# A nanobody against a bacterial MIP18 family-like protein

The target was a bacterial MIP18 family-like domain-containing protein. Its site combined two helical stretches with their adjoining loops.

Target sequence: MINTETVLKALEDVVDPELGYSVVELGLIYRVKVEGKRVEIDFTLTSFGCPLADLLTADIEAAVRSLHPAAEPVTTLVWDPPWGPERMNEEARLDLGYPV

Starting nanobody: EVQLVESGGRLVRTGGSLRLSCAASGRTSGIYYVGWFRQAPGKEREVVAAIYWSDGSPWHADFVKGRFTISRDNAKNTVYLQMNSLKPEDTAVYYCAAVARRSGGRTVTEYWGQGTQVTVSS

Predicted structure:
Amino acid sequence: MINTETVLKALEDVVDPELGYSVVELGLIYRVKVEGKRVEIDFTLTSFGCPLADLLTADIEAAVRSLHPAAEPVTTLVWDPPWGPERMNEEARLDLGYPV
Amino acid sequence: EVQLVESGGRLVRTGGSLRLSCAASGRTSGIYYVGWFRQAPGKEREVVAAIYWSDGSPWHADFVKGRFTISRDNAKNTVYLQMNSLKPEDTAVYYCAAVARRSGGRTVTEYWGQGTQVTVSS
Repeated sequence: MINTETVLKALEDVVDPELGYSVVELGLIYRVKVEGKRVEIDFTLTSFGCPLADLLTADIEAAVRSLHPAAEPVTTLVWDPPWGPERMNEEARLDLGYPV
Repeated sequence: EVQLVESGGRLVRTGGSLRLSCAASGRTSGIYYVGWFRQAPGKEREVVAAIYWSDGSPWHADFVKGRFTISRDNAKNTVYLQMNSLKPEDTAVYYCAAVARRSGGRTVTEYWGQGTQVTVSS
């Protein structure tokens, strides 16, 4: 079943290789919209100019396709609102040296 | 680290049959499913059928319903696509692909074969 919950669960396995946390744990996923097999995902990066855009795009799309062979991921890199450390979960913030 | 090799593509006449094979090797324990995809000239690649690795459950796209059957030989890690009642619009390069976890991690990725040409003449 493809819905917002199953998509976010699959995205928990998409890991930022520099930080070691998933895109979900880092608060990088801004929007998920599911219309049948079409899955729209808006995501961001921790900084402008980060070289990981293509890698994370590919990994997000593969995670969505892991839910169903006919899944059609549509990913969009967005910058508004700007990402900040407050979007990370508590464990990531502690490990990376931010106040909880 | 999953390797996939397709075979069996050739020229057949309309109404004919053909079986494609996809041999999977390397680390196959992380595979979620193996699927057949096709791409005709000037068109986008489209999924044809898939088989889940855990329980062998098949899935087929509606446009091949009743004509194509995906199956798996567990002993040989080989996935088959039996194609019957072939039509000229089935002409395409057919690829097998695995959706699988990368070695040493939890991130999912796609592994692709090189493709095999199927041509259906009128």

All structures and binding outcomes here were computed, and none was measured in an experiment. Residues are numbered sequentially along each chain, without an antibody scheme.

Initially, the binder's CDR1, CDR2 and framework gathered around target Arg65 to Ala70, while CDR3 reached across to target Asp13 and Asp59. Each variant was built on the best design so far, called the reference, and compared with it.

## 1. Trp59 to Val, Arg106 to Lys

Binder Trp59 in CDR2 lay against target His68, Pro69 and Ala70. Arg106 in CDR3 hydrogen-bonded to the target's Glu12 backbone, touched Asp13 and Val15, and formed a salt bridge with Glu25.

With Val59 and Lys106 introduced, predicted affinity fell, and the starting design remained the reference. No reliable pose emerged. Valine may have been too small to replace the broad indole, though either change could have been responsible.

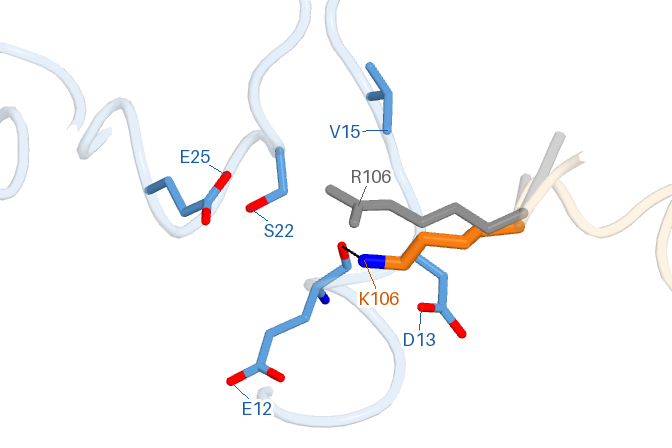
Arg106 to Lys near target Glu12, Asp13 and Glu25, with the old side chain gray, the new one orange and target residues blue. These views use one predicted model apiece and draw its polar contacts as dashes; the text follows the consensus of the predictions, so the two can differ.

## 2. Thr28 to Ile, Val99 to Ile

Binder Thr28 in CDR1 had no persistent contact, while Val99 in CDR3 touched target Ser66.

The way I see it, this pair was a non-event for predicted binding, and it was not kept. Ile28 stayed off the target and Ile99 still met Ser66, so the extra hydrocarbon apparently found nothing useful to cover.

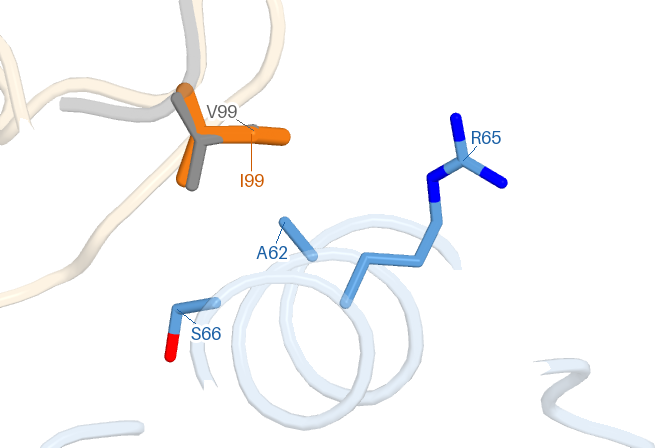
Val99 to Ile beside target Ala62, Arg65 and Ser66.

## 3. Arg106 to Lys, Thr107 to Gly

In CDR3, Arg106 spanned target Glu12, Asp13, Val15 and Glu25. Its neighbor Thr107 hydrogen-bonded to the target's Asp13 backbone and touched Asp59.

For this variant, expected binding was stronger, and it became the reference. Lys106 retained only Val15, Gly107 made a backbone-to-backbone hydrogen bond with Asp13, and binder Tyr52 gained a hydrogen bond to the target's Leu67 backbone. Glycine's flexibility may have let the loop settle more comfortably, although its effect was not isolated.

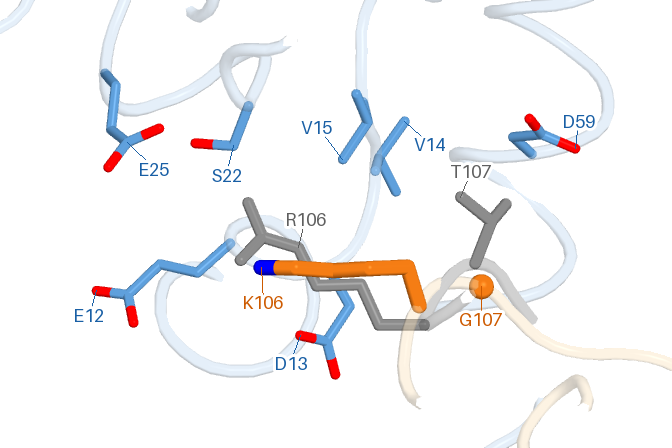
Arg106 to Lys and Thr107 to Gly among target Asp13, Val15, Glu25 and Asp59.

## 4. Lys106 to Tyr, Val108 to Tyr

Binder Lys106 touched target Val15, and Val108, also in CDR3, rested on target Ala62 and Ser66.

With both tyrosines introduced, modelled affinity fell, and the reference stood. Tyr106 kept Val15. Tyr108 hydrogen-bonded to target Asp13 and the Ala10 backbone and touched Val14, Ala62, Ala63 and Ser66. These added contacts did not explain the loss; accommodating the ring may have strained the loop.

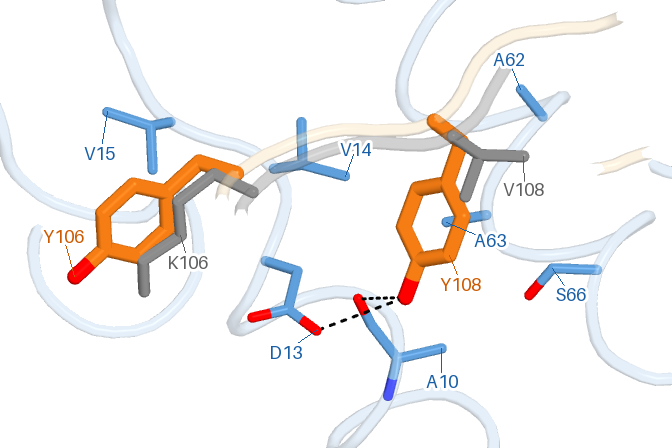
Lys106 to Tyr and Val108 to Tyr near target Ala10, Asp13, Val15 and Ala62.

## 5. Arg102 to Ser, Val108 to Ile

Arg102 in CDR3 formed a salt bridge with target Asp59, and binder Val108 met target Ala62 and Ser66.

I read this pair as a loss for predicted binding, and it was dropped. Ser102 had no lasting contact, while Ile108 kept valine's partners. The missing charge pair or extra bulk against the helix could have been the cause.

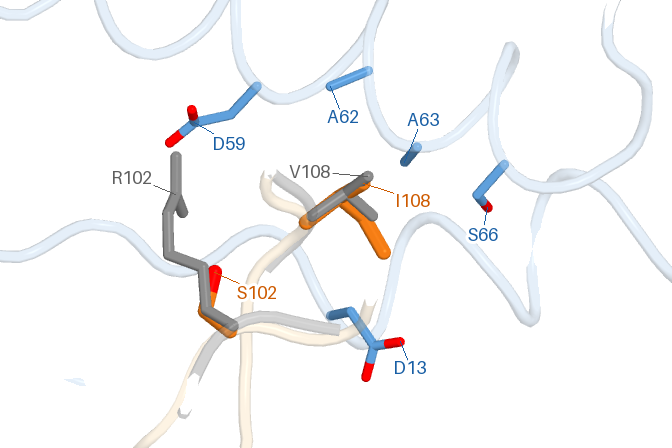
Arg102 to Ser and Val108 to Ile beside target Asp59, Ala62 and Ser66.

## 6. Tyr33 to Lys, Tyr52 to Trp

Tyr33 in CDR1 hydrogen-bonded to the target's Arg65 backbone and lay against Ser66, His68 and Pro69. Tyr52 in CDR2 bonded to the target's Leu67 backbone.

For this variant, expected binding was far weaker than that of the reference, which stayed. The binder could not be placed reliably. Lysine probably replaced the flat ring poorly, and tryptophan may have been oversized.

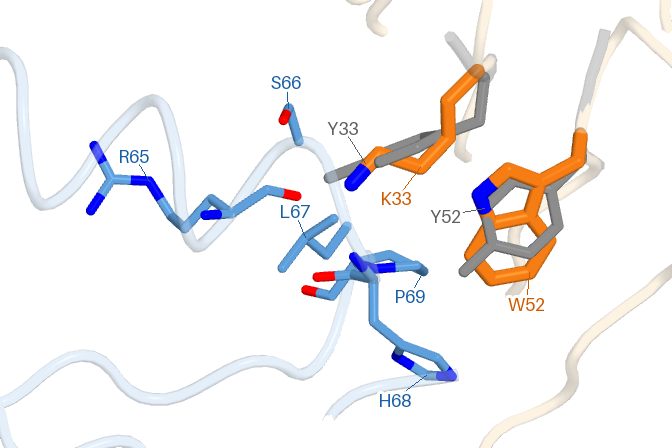
Tyr33 to Lys and Tyr52 to Trp, overlaid on the reference pose near target Arg65 to Pro69.

## 7. Tyr32 to Gly, Tyr33 to Val

Both CDR1 tyrosines touched target Ser66, and Tyr33 also engaged Arg65, His68 and Pro69.

With glycine and valine introduced, predicted affinity fell sharply, and neither was kept. No dependable pose resulted. Removing both rings plausibly stripped away CDR1's hold on the end of the helix.

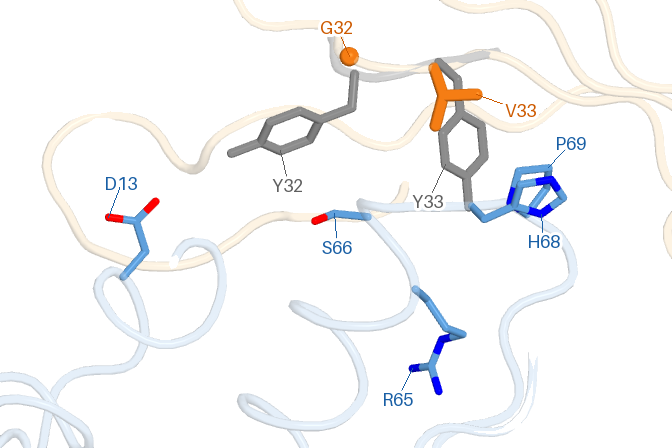
Tyr32 to Gly and Tyr33 to Val, overlaid on the reference pose near target Arg65, Ser66 and Pro69.

## 8. Tyr32 to Lys, Val108 to Met

Binder Tyr32 and Val108 shared target Ser66, with Val108 also touching Ala62.

To my eye, this was a loss for modelled binding, leaving the reference in place. The binder adopted a different pose: Lys32 bonded to the target's Asp13 backbone and paired with Asp59, while Met108 met Asp13 and Val15. The new salt bridge seemingly did not compensate for the original fit.

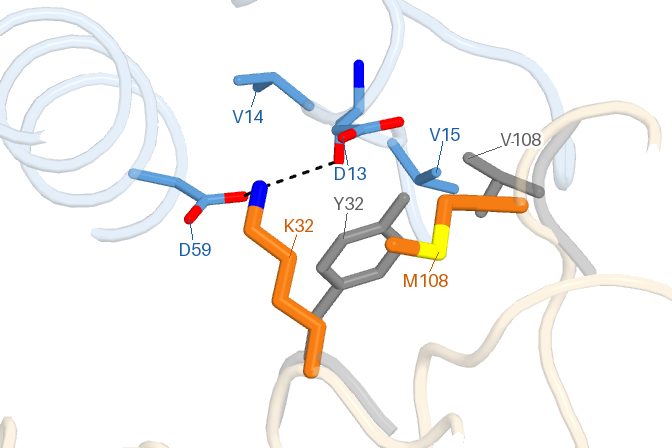
Tyr32 to Lys and Val108 to Met near target Asp13, Val15 and Asp59, with the old binder overlaid on the new pose.

## 9. Ala100 to Val, Lys106 to Arg

In CDR3, Ala100 made no consistent contact, and Lys106 touched target Val15.

For this variant, expected binding was weaker, so it was set aside. Val100 remained off the target, and Arg106 touched Val15 without recovering its original polar bonds. The contacts left the decline unexplained.

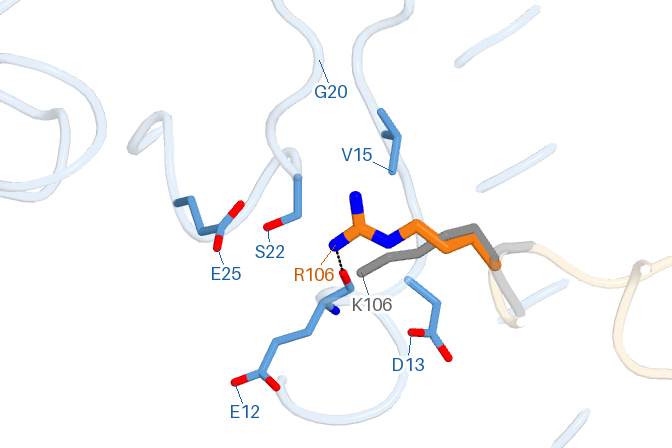
Lys106 to Arg near target Glu12, Val15 and Glu25.

## 10. Val99 to Thr, Gly107 to His

Binder Val99 touched target Ser66, and Gly107 shared a backbone hydrogen bond with target Asp13.

With Thr99 and His107 introduced, computed affinity dropped steeply, and the reference held. Thr99 kept Ser66, but His107 bonded to target Asp59 instead of Asp13. A bulky side chain may have prevented the backbones from meeting.

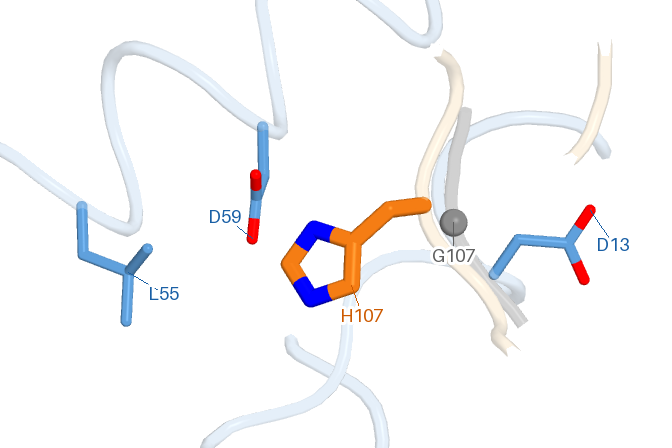
Gly107 to His beside target Asp13, Leu55 and Asp59.

## 11. Tyr33 to Asp, Gly107 to Asn

Binder Tyr33 engaged target Arg65, Ser66, His68 and Pro69, while Gly107 bonded to the target's Asp13 backbone.

As I see it, this was a large loss for predicted binding, and it was discarded. The pose was uncertain. Aspartate put a charge where a ring had packed, and asparagine may have crowded CDR3, possibly disturbing both sides of the site.

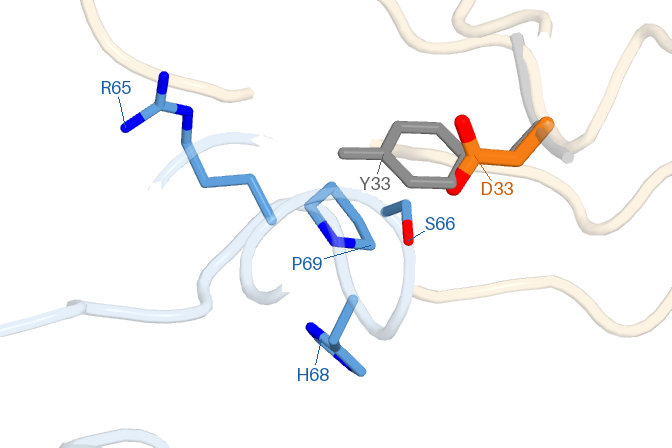
Tyr33 to Asp, overlaid on the reference pose near target Arg65, Ser66, His68 and Pro69.

## 12. Tyr33 to Phe, Lys106 to Trp

Binder Tyr33 combined ring packing with a hydrogen bond to the target's Arg65 backbone. Lys106 touched target Val15.

For this variant, expected binding was far weaker, and the reference was retained. Phe33 packed against Arg65, Ser66, His68 and Pro69 without the hydrogen bond, and Trp106 kept Val15. This suggested that the hydroxyl mattered, though tryptophan's bulk could also have contributed.

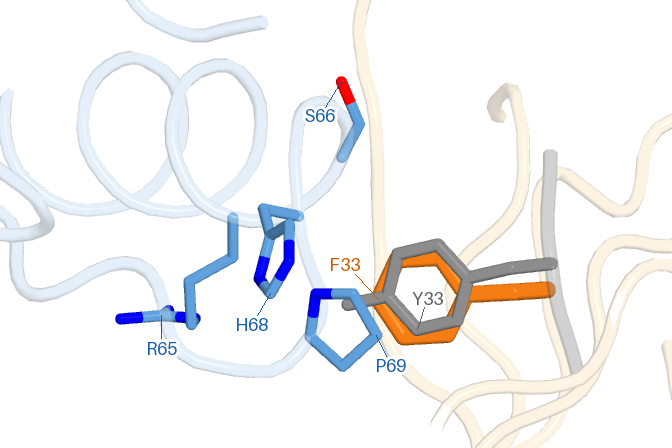
Tyr33 to Phe beside target Arg65, Ser66, His68 and Pro69.

## 13. Tyr52 to Phe, Glu110 to Thr

Binder Tyr52 bonded to the target's Leu67 backbone, and Glu110 in CDR3 formed a salt bridge with target Arg65.

With Phe52 and Thr110 introduced, predicted affinity rose, making this the reference. Phe52 settled against target His68 and Pro69, Thr110 had no stable contact, and binder Arg102 lost its bridge to Asp59. Better ring packing may have outweighed the lost salt bridges, which often contribute little when exposed to water.

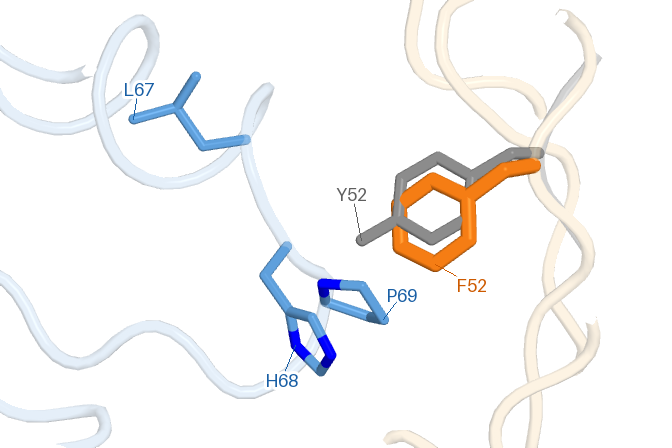
Tyr52 to Phe beside target Leu67, His68 and Pro69.

## 14. Phe52 to Ser, Gly107 to Asn

Binder Phe52 covered target His68 and Pro69. In this reference, Gly107 only grazed target Asp13.

I took this pair as a large loss for modelled binding, and it was not carried forward. No trustworthy pose was found. Serine probably left the proline less covered, while asparagine may have restricted the loop.

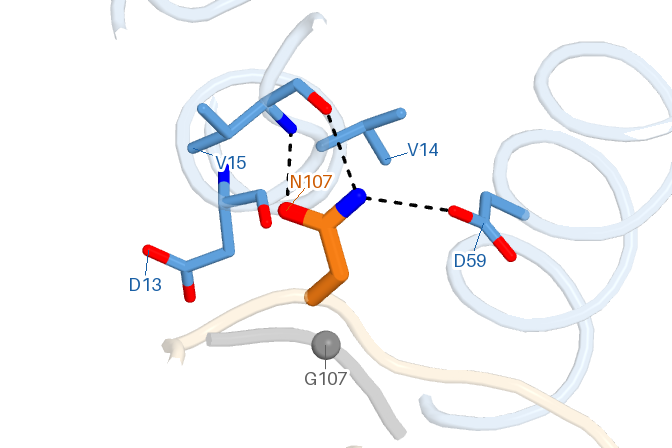
Gly107 to Asn near target Asp13, Val14, Val15 and Asp59.

## 15. Phe52 to Lys, Arg101 to Lys

Binder Phe52 lay on target His68 and Pro69, and Arg101 in CDR3 formed a salt bridge with target Asp13.

For the double lysine variant, expected binding was far weaker, and the reference stood. Its placement was unreliable. A charged chain likely suited the ring's position poorly, and Lys101 may have lacked arginine's reach and bonding geometry.

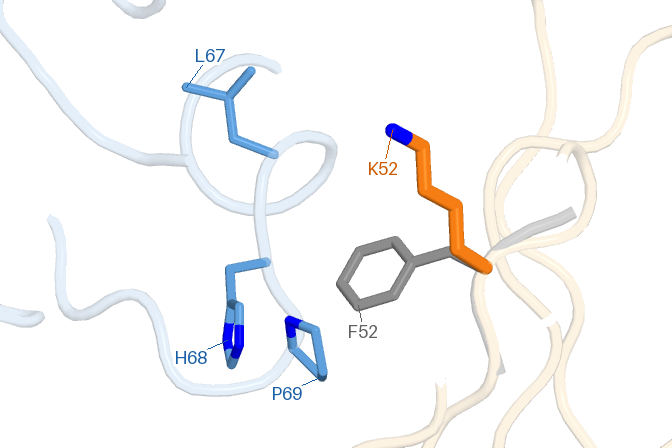
Phe52 to Lys, overlaid on the reference pose near target Leu67, His68 and Pro69.

## 16. Tyr32 to Glu, Tyr33 to Leu

Binder Tyr32 touched target Ser66, while Tyr33 engaged Arg65, Ser66, His68 and Pro69.

With glutamate and leucine introduced, computed affinity fell heavily, and both were dropped. No convincing pose remained. Leucine offered neither ring nor hydroxyl, and glutamate may have been repelled by the site's aspartates.

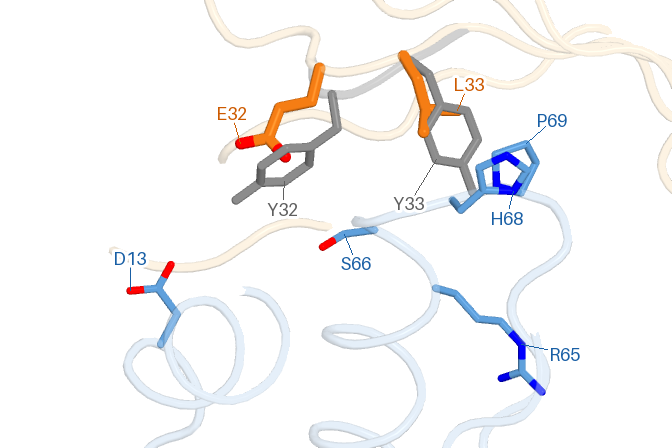
Tyr32 to Glu and Tyr33 to Leu, overlaid on the reference pose near target Asp13, Arg65 and Ser66.

## 17. Lys106 to His, Val108 to Thr

In this reference, binder Lys106 touched target Asp13 and Val15, and Val108 met target Ala62 and Ser66.

The way I see it, this pair was a gain for predicted binding, and it became the reference. His106 kept both contacts and added a hydrogen bond to Asp13, as did the backbone of binder Gly107. Thr108, similar in size to valine, kept the same partners. Richer bonding around Asp13 was a plausible reason, though neither change was tested alone.

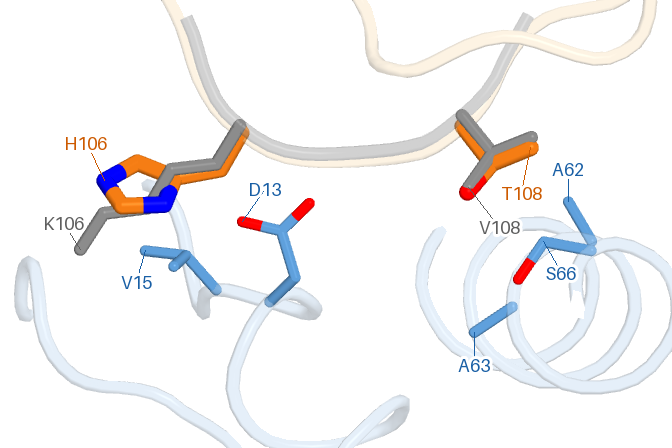
Lys106 to His and Val108 to Thr beside target Asp13, Val15, Ala62 and Ser66.

## 18. Arg101 to Tyr, Thr108 to Leu

Binder Arg101 paired with target Asp13, and Thr108 rested on target Ala62 and Ser66.

For this variant, expected binding was far weaker, and it was discarded. Tyr101 made no steady contact, and Leu108 only brushed target Asp59, Ala62 and Ser66. The pose shifted: binder Val47 gained target Ala70, but Tyr33 lost its packing with Ser66 and His68, and Phe52 lost His68. Losing the salt bridge while adding bulk may have dislodged the rings.

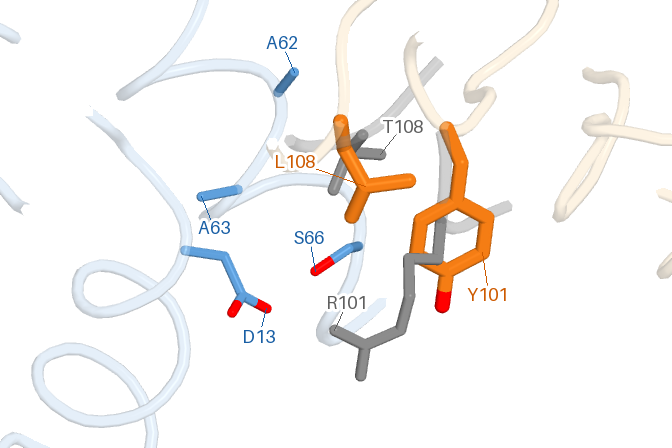
Arg101 to Tyr and Thr108 to Leu near target Asp13, Ala62 and Ser66.

## What the predictions favored

Variant 17 was the overall best, with far better predicted binding than the start and a moderately confident interface. It carried Tyr52 to Phe, Arg106 to His, Thr107 to Gly, Val108 to Thr and Glu110 to Thr.

Final nanobody: EVQLVESGGRLVRTGGSLRLSCAASGRTSGIYYVGWFRQAPGKEREVVAAIFWSDGSPWHADFVKGRFTISRDNAKNTVYLQMNSLKPEDTAVYYCAAVARRSGGHGTTTYWGQGTQVTVSS

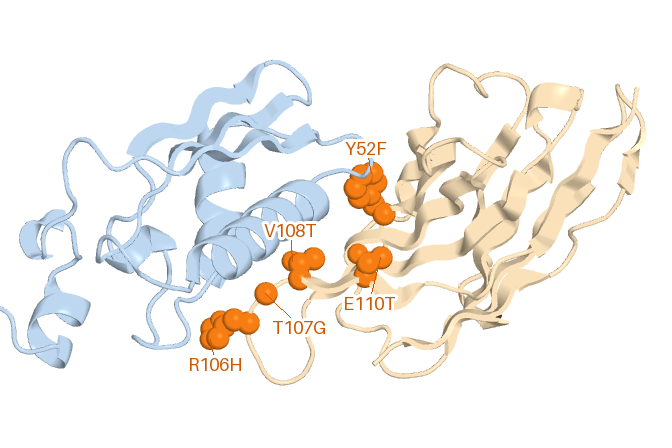
The whole final complex, with the target pale blue, the binder pale orange and side chains differing from the start as orange spheres.

Because changes came in pairs, preferences at single positions remained inferences. Around target Arg65 to Ala70, the predictions favored aromatic binder residues: Tyr33 for its ring and hydroxyl, Tyr32 against Ser66, and Phe52 and Trp59 over His68 and Pro69. The binder's small Val47, Ala50 and Val99 completed that surface.

Around target Asp13, they favored a salt bridge from binder Arg101, a hydrogen bond from His106, and glycine at 107 for backbone bonding. Binder position 108 suited a compact threonine or valine against the helix. Salt bridges to target Glu25, Asp59 and Arg65 appeared dispensable.

The predictions argued against replacing the CDR1 tyrosines, putting a small, charged or oversized residue at binder position 52, adding a side chain at 107, or enlarging 108, even when the larger residue made more contacts.